Designing a nanobody against an anti-sigma factor antagonist

The target is an anti-sigma factor antagonist from Micromonosporaceae: MDNAIRTTVADDGTVTVTVLGEIDYSRADDVAQSIRDALIDWSATLVRVDLRDASFIDSTGLGALIEGYRDVTERGGQFLVVNPTESFRRVLDVTGLAGFFGLISSSAGGAIDEARPERTSATGA

The starting nanobody, numbered sequentially along its chain: EVQLVESGGGLVQAGGSLRLSCVASGITSGLHLMAWYRQPPGNERDWVATILYSFTLAADSVKGRFTVSRDNAKNTLYLQMNSLEPEDTATYYCWDLDERIWGQGTLVTVSS

This is the structural model for those sequences.
Amino acid sequence: MDNAIRTTVADDGTVTVTVLGEIDYSRADDVAQSIRDALIDWSATLVRVDLRDASFIDSTGLGALIEGYRDVTERGGQFLVVNPTESFRRVLDVTGLAGFFGLISSSAGGAIDEARPERTSATGA
Amino acid sequence: EVQLVESGGGLVQAGGSLRLSCVASGITSGLHLMAWYRQPPGNERDWVATILYSFTLAADSVKGRFTVSRDNAKNTLYLQMNSLEPEDTATYYCWDLDERIWGQGTLVTVSS
């Protein structure tokens, strides 16, 4: 059984939860649990959910992301979705959820670069 | 196959209220995320509101005036529209994420 979810912890306490494959009913609970584990086990101040390999998302998967967002922000942390595929970005755009997850609205390349404030004029890159 | 059918549209005076319904039939999976869109005459379809399980979200232009809800026993999504304004005139559509389908729309006309 291939690992569909990978968690990495940086020295600064950033936890990245990388989802491999589809975010659907069969994976939603694991995604939500991985985010909770980051808060509990690692006392994460920043949780990043990396969706570069997550090409399909259903309502159950989005539900897991919403739960993760709420869990992190209720504890004063920061929650970001990074590297969404074009199809996932479209889902977030059409559902009104893109701004909710801290994504800058869809310029080319997605939300590659950022937990940090998006001052487009100064650091544009 | 899933079908979505909207109803409840009609002519209403500014300041009035309407409740739209979207009935889902032929369900093959849970309808956890559904949304309302509207298409004003001569314009593109705009997002209005989303419901995901019990979580709801609405566009800034309708926030505080429109409320999305649903009745799972009836497989029905609702949009309660209060304090209607002429710029709310549009065909309203419901949409389901999991099935990626649209309803046929219901026309709302708000007269001044």

All structures and binding effects here are computed predictions, not measurements.

In the nanobody, CDR2's Tyr53 hydrogen-bonds to target Thr60, and CDR3's Arg100 to the backbone of target Ile57. What follows from Tyr53 to Phe with Arg100 to Leu?

Result: Predicted affinity is about the same, so the starting design remains the running best. The pose shifts, Phe53 rests against target Thr60 and Gly63, and Leu100 finds no steady partner. Both hydrogen bonds appear dispensable.

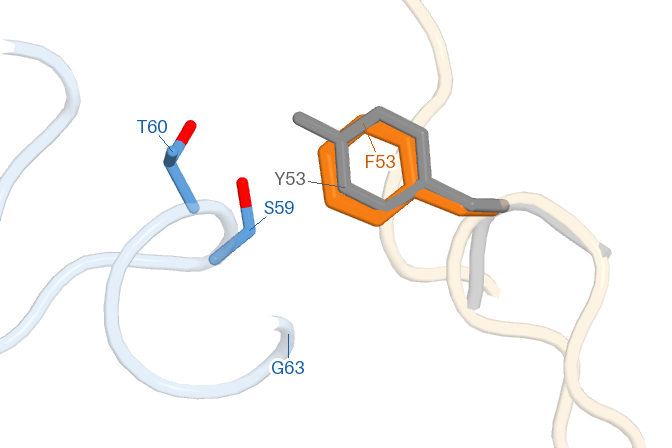
Tyr53 to Phe near target Ser59, Thr60 and Gly63, with the old side chain gray, the new orange and the target blue. Throughout, dashed lines are the polar contacts of just the one model drawn; the text counts only contacts that most of the models share.

What if Tyr53 to Phe comes instead with Arg100 to Gln and, at a CDR1 position without steady contact, Ser29 to Ile?

Result: Predicted affinity is higher, and all three changes carry forward. The new side chains hardly engage the target, but in a shifted pose the backbone of binder Leu33 bonds to target Ser59, and binder Leu97 reaches target Thr95. The benefit may be indirect.

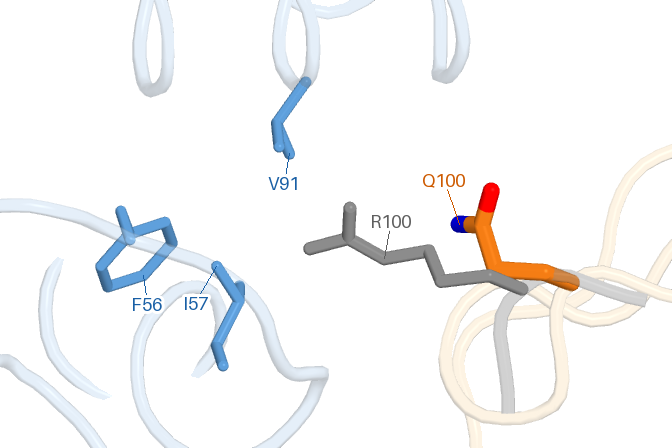
Arg100 to Gln near target Phe56, Ile57 and Val91.

Binder Ile29 has no steady partner, His32 in CDR1 grazes target Ser59, and Ser54 in CDR2 grazes target Arg70. How do Ile29 to Ser, His32 to Gly and Ser54 to Asp fare?

Result: Predicted affinity hardly moves, and the running best stands. Asp54 forms a salt bridge with Arg70, but binder Leu97 loses target Thr95, perhaps offsetting it.

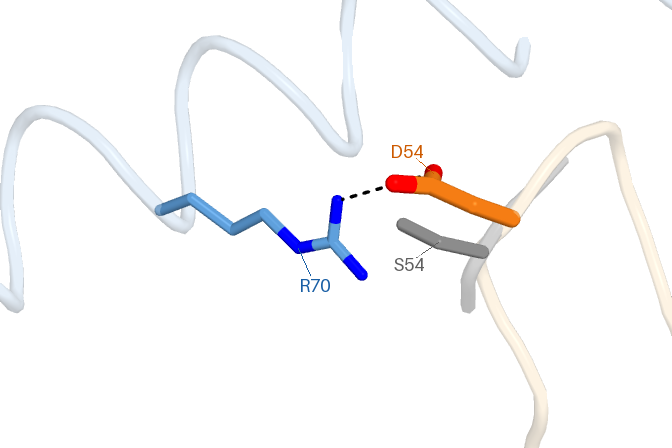
Ser54 to Asp beside target Arg70.

In CDR2, Leu52 lies against target Ser59 and Leu62, while Phe55 covers target Ile66, Arg70, Leu97 and Phe100. What about Leu52 to Met with Phe55 to Ile?

Result: The pair is predicted to weaken binding greatly. The pose moves, Met52 trades target Ser59 for Ile66, and Ile55 misses target Leu97 and Phe100. A branched side chain may be too short to span this hydrophobic patch.

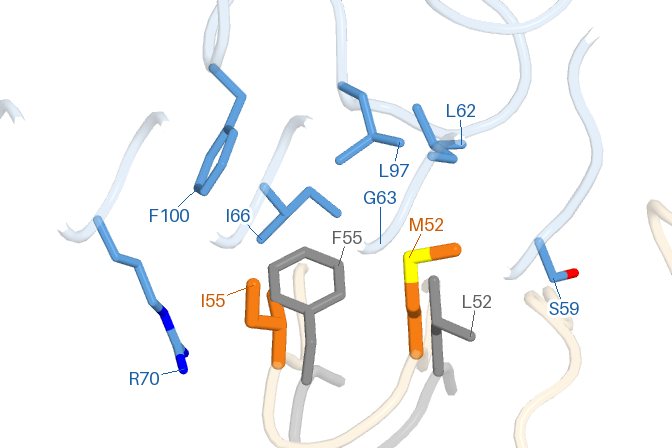
Phe55 to Ile and Leu52 to Met near target Leu62, Ile66, Leu97 and Phe100.

Also in CDR2, Leu57 sits against target Leu97 and Phe100. What does Leu57 to Arg do?

Result: Predicted affinity is lower. Arginine keeps target Phe100 and bonds to the backbone of target Gly96, but loses target Leu97. A charged tip probably suits this oily surface poorly.

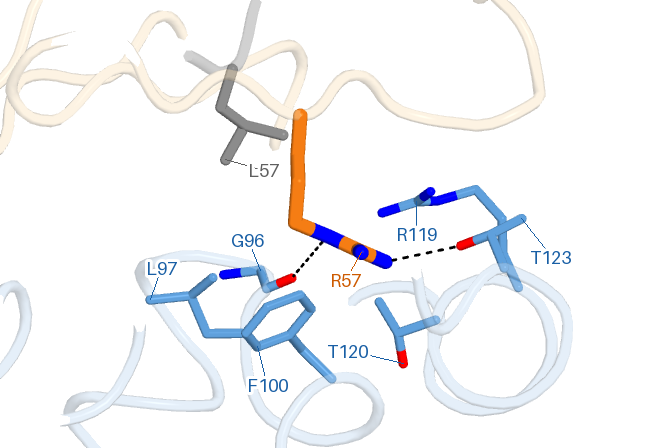
Leu57 to Arg near target Gly96, Leu97 and Phe100.

Trp95 in CDR3 leans on target Val94. What happens with Trp95 to Ile?

Result: Predicted affinity is much lower. Ile95 makes no lasting contact, the pose shifts, and binder Leu33 and Asp98 lose backbone-mediated hydrogen bonds with target Ser59. The large ring probably helps seat the whole interface.

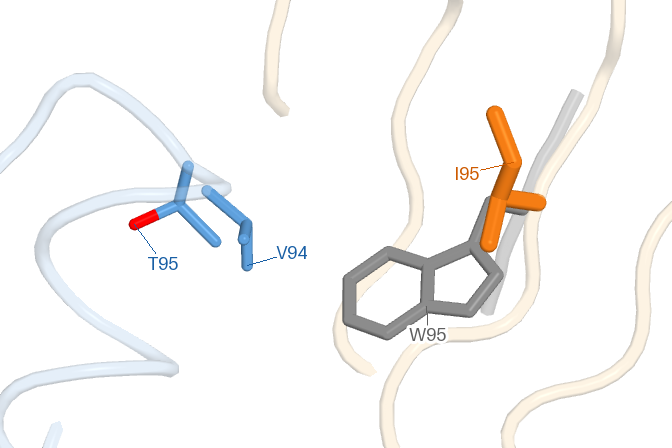
Trp95 to Ile near target Val94 and Thr95.

Leu33 in CDR1 touches target Thr95, binder Leu52 touches target Ser59 and Leu62, and binder Leu57 touches target Leu97 and Phe100. How about Leu33 to Phe, Leu52 to Phe and Leu57 to Tyr?

Result: Together they are predicted to weaken binding sharply, and no reliable pose emerges. Three added rings may crowd the interface, though none can be singled out.

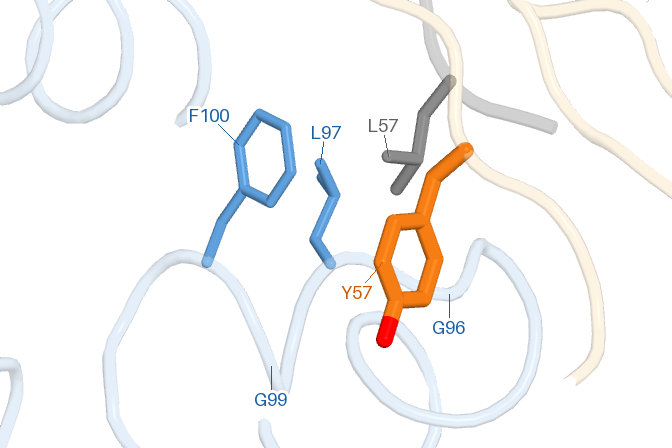
Leu57 to Tyr near target Gly96, Leu97 and Phe100.

Thr50 in CDR2 hydrogen-bonds to the backbone of target Thr95, while binder His32 and Ser54 only brush the target. What comes of His32 to Gln, Thr50 to Gln and Ser54 to Gln?

Result: Predicted affinity is far lower, with the binder's placement uncertain. Glutamine may be too long for Thr50's bond, but there are no dependable contacts to check.

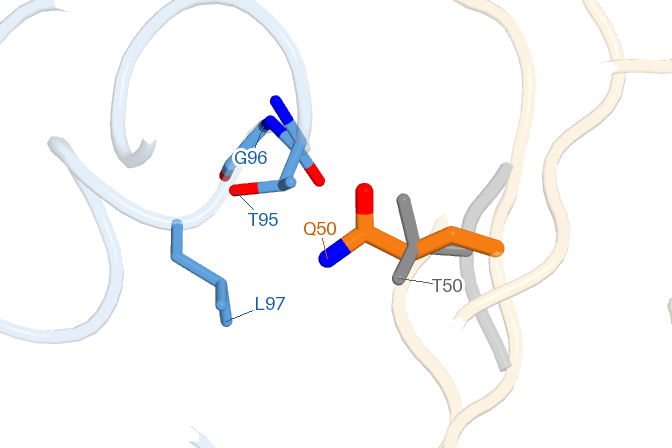
Thr50 to Gln, overlaid on the earlier pose, near target Thr95, Gly96 and Leu97.

The binder's own Leu97, in CDR3, meets target Val91 and Thr95. What does Leu97 to Phe bring?

Result: This change is predicted to strengthen binding and joins the running best. The ring keeps both partners and adds target Asp58, Ser59 and Leu62, apparently filling space that leucine leaves open.

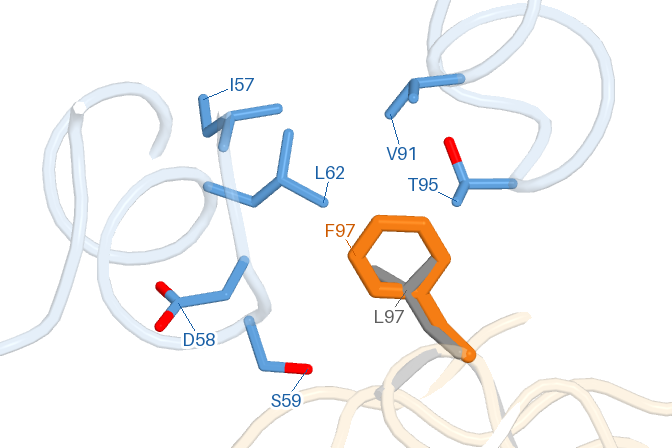
Leu97 to Phe among target Asp58, Ser59, Leu62, Val91 and Thr95.

Binder Ser54 still skims target Arg70, and Gln100 has no steady partner. What about Ser54 to Asp with Gln100 to Trp?

Result: Predicted affinity is higher, and both changes are kept. Asp54 pairs with Arg70, Trp100 lies against target Val94, Arg116 and Pro117, and framework Tyr37 gains target Ile112. Since Asp54 brought no net gain in round three, tryptophan's broad surface may matter more, though neither change is tested alone.

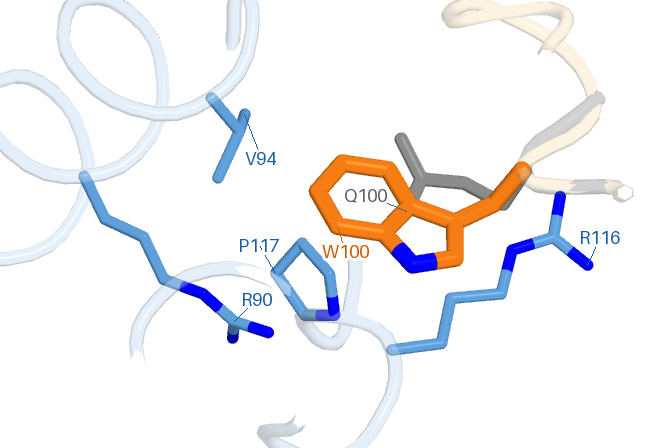
Gln100 to Trp near target Val94, Arg116 and Pro117.

Binder Leu33 contacts target Thr95 and bonds through its backbone to target Ser59, while Glu99 in CDR3 holds nothing steadily. How do Leu33 to Ser and Glu99 to Leu fare?

Result: Predicted affinity is much lower. Ser33 preserves the backbone bond, but both it and binder Trp95 lose target Thr95, and Leu99 gains nothing. The thinner packing is a plausible cause.

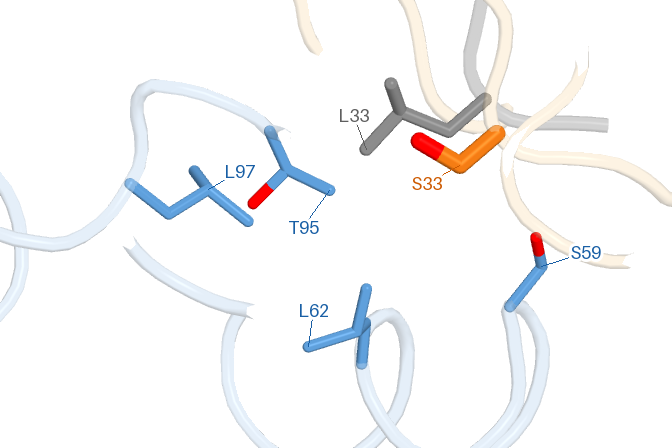
Leu33 to Ser near target Ser59, Leu62 and Thr95.

Binder Leu57 touches target Leu97 and Phe100, binder Phe97 nestles among target Leu62, Val91 and Thr95, and Glu99 is free. What follows from Leu57 to Phe, Phe97 to His and Glu99 to Gln?

Result: The trio is predicted to weaken binding greatly. The more polar His97 leaves those partners for target Phe56 and the Ile57 backbone. Binder Phe57 and Phe55 both lose target Phe100, and the Asp54 salt bridge breaks. Hydrophobic packing seems to suffer in two places.

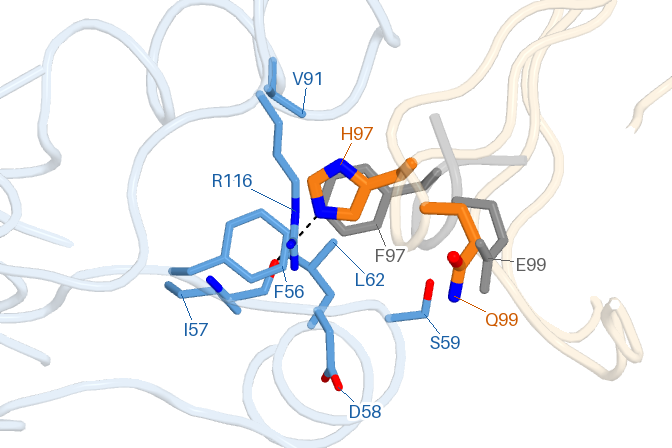
Phe97 to His and Glu99 to Gln near target Phe56, Ile57, Asp58 and Val91.

Leu31 in CDR1 brushes target Ser59, binder Leu33 touches target Thr95, and Asp98 in CDR3 hydrogen-bonds to Ser59's side chain and backbone. What about Leu31 to Asn, Leu33 to Arg and Asp98 to Glu?

Result: Predicted affinity is far lower, and no trustworthy pose is found. Burying a charge at 33 or lengthening the acid at 98 could be responsible.

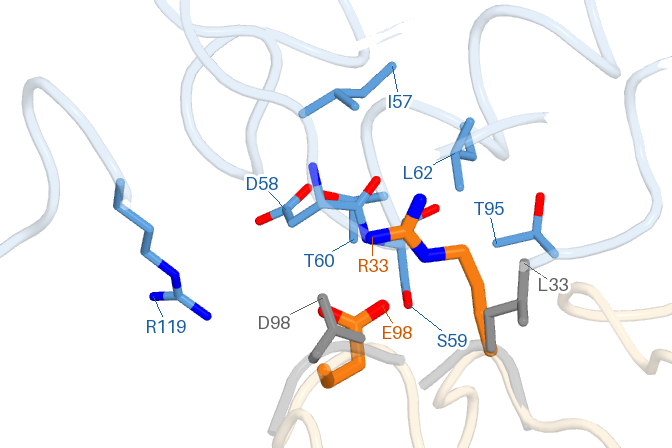
Leu33 to Arg and Asp98 to Glu, overlaid on the earlier pose, near target Asp58, Ser59 and Thr95.

With binder His32 skimming target Ser59 and Leu33 against target Thr95, what do His32 to Asn and Leu33 to Tyr do?

Result: They are predicted to weaken binding markedly. Tyr33 reaches target Ser59, Leu62, Thr95 and Leu97, yet binder Thr50 loses its hydrogen bond and Trp95 loses target Val94. The ring may win its contacts by displacing its neighbours.

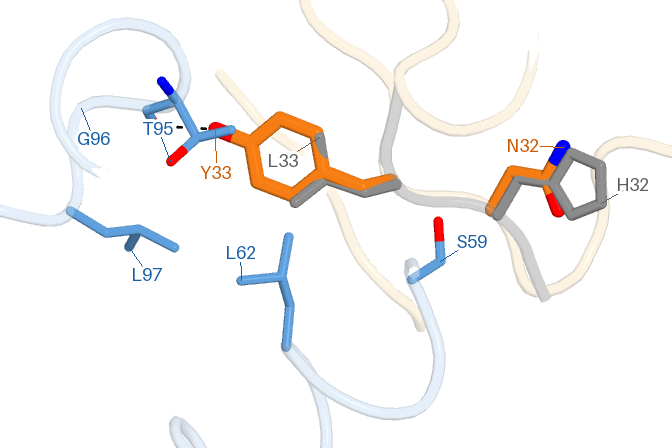
Leu33 to Tyr and His32 to Asn near target Ser59, Leu62, Thr95 and Leu97.

Binder Phe53 grazes target Gly63, Phe55 spans the patch from target Ile66 to Phe100, and Phe97 sits between target Leu62 and Val91. What comes of Phe53 to Ile, Phe55 to Tyr and Phe97 to Trp?

Result: Predicted affinity is much lower. Tyr55 hydrogen-bonds to target Arg70 but leaves target Leu97 and Phe100, and the Asp54 salt bridge goes. Trp97 swaps target Leu62 and Thr95 for Ile57 and Phe88. Both sites may fit phenylalanine closely.

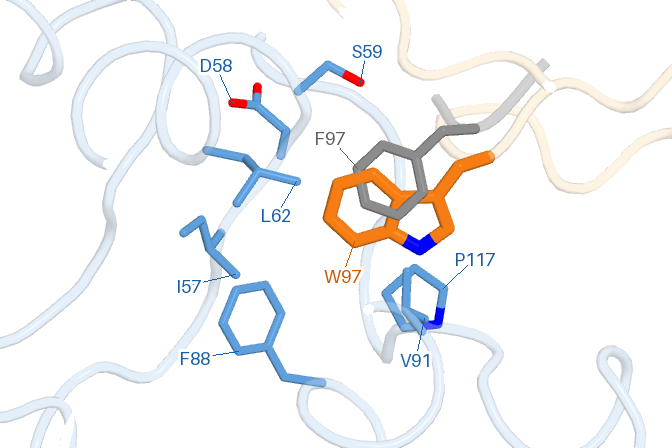
Phe97 to Trp near target Ile57, Leu62, Phe88 and Val91.

Binder Leu57 rests on target Leu97 and Phe100, Glu99 is unengaged, and Trp100 covers target Val94, Arg116 and Pro117. How about Leu57 to Asn, Glu99 to Ala and Trp100 to Asp?

Result: Predicted affinity is far lower. Asp100 holds none of tryptophan's partners, and Asn57, like arginine earlier, trades target Leu97 for a bond to the Gly96 backbone. Lost nonpolar contact is the likely cost.

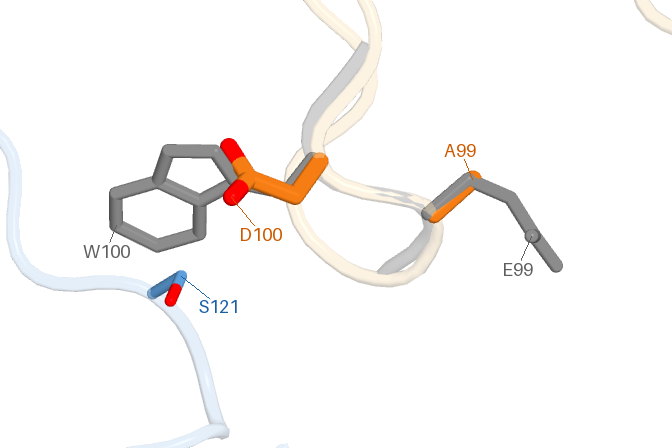
Trp100 to Asp and Glu99 to Ala, with target Ser121.

Binder Asp98 hydrogen-bonds to target Ser59 but lies near the like charge of target Asp58. What does Asp98 to Ala do?

Result: This single change is predicted to weaken binding greatly. Alanine scarcely reaches Ser59, and binder Phe97 loses target Thr95. The hydrogen bonds seem to outweigh any repulsion.

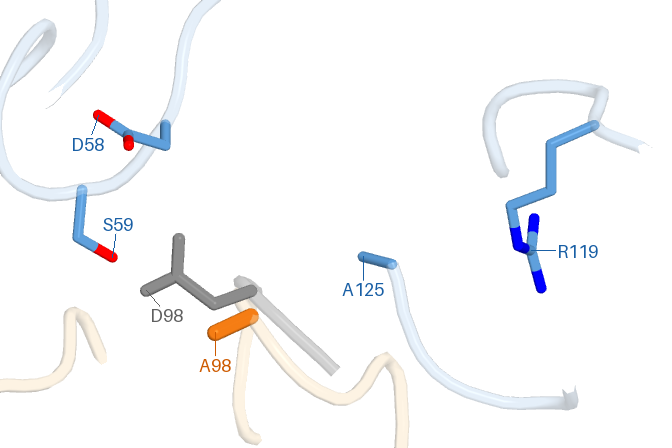
Asp98 to Ala near target Asp58 and Ser59.

Binder Phe55 touches target Ile66, Arg70, Leu97 and Phe100. What happens with Phe55 to Trp?

Result: Predicted affinity is lower. Tryptophan keeps only Ile66 and Arg70, and the Asp54 salt bridge disappears. Like isoleucine and tyrosine, it misses target Leu97 and Phe100, suggesting that shape matters more than bulk.

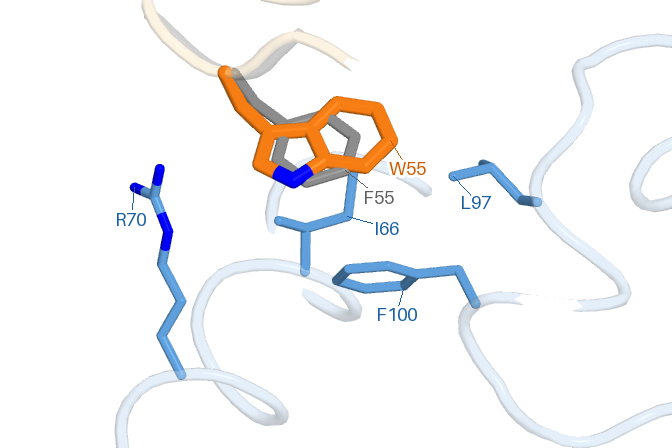
Phe55 to Trp near target Ile66, Arg70, Leu97 and Phe100.

The best design overall comes from round ten, with far higher predicted affinity than the start and a confidently modelled interface. It carries Ser29 to Ile, Tyr53 to Phe, Ser54 to Asp, Leu97 to Phe and Arg100 to Trp: EVQLVESGGGLVQAGGSLRLSCVASGITIGLHLMAWYRQPPGNERDWVATILFDFTLAADSVKGRFTVSRDNAKNTLYLQMNSLEPEDTATYYCWDFDEWIWGQGTLVTVSS

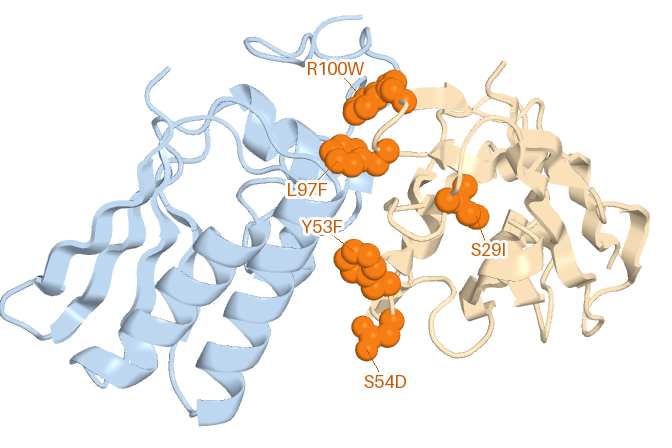
The final complex, with the target pale blue, the binder pale orange and side chains that differ from the start as orange spheres.

What does this target want? The predictions favor closely fitted hydrophobic side chains: binder Phe97 between target Leu62, Val91 and Thr95, binder Phe55 and Leu57 over target Leu97 and Phe100, and binder Trp95 against target Val94. They also favor Asp98 bonding to target Ser59, despite the nearby negative charge.

On the weaker evidence of combined changes, the predictions favor leucines at binder positions 33 and 52, Thr50 bonding to the target Thr95 backbone, Asp54 facing target Arg70, and Trp100 reaching target Arg116 and Pro117. They disfavor polar side chains on the hydrophobic patches, shrinking Trp95 or Asp98, enlarging Phe55, and new contacts that come at the expense of established ones.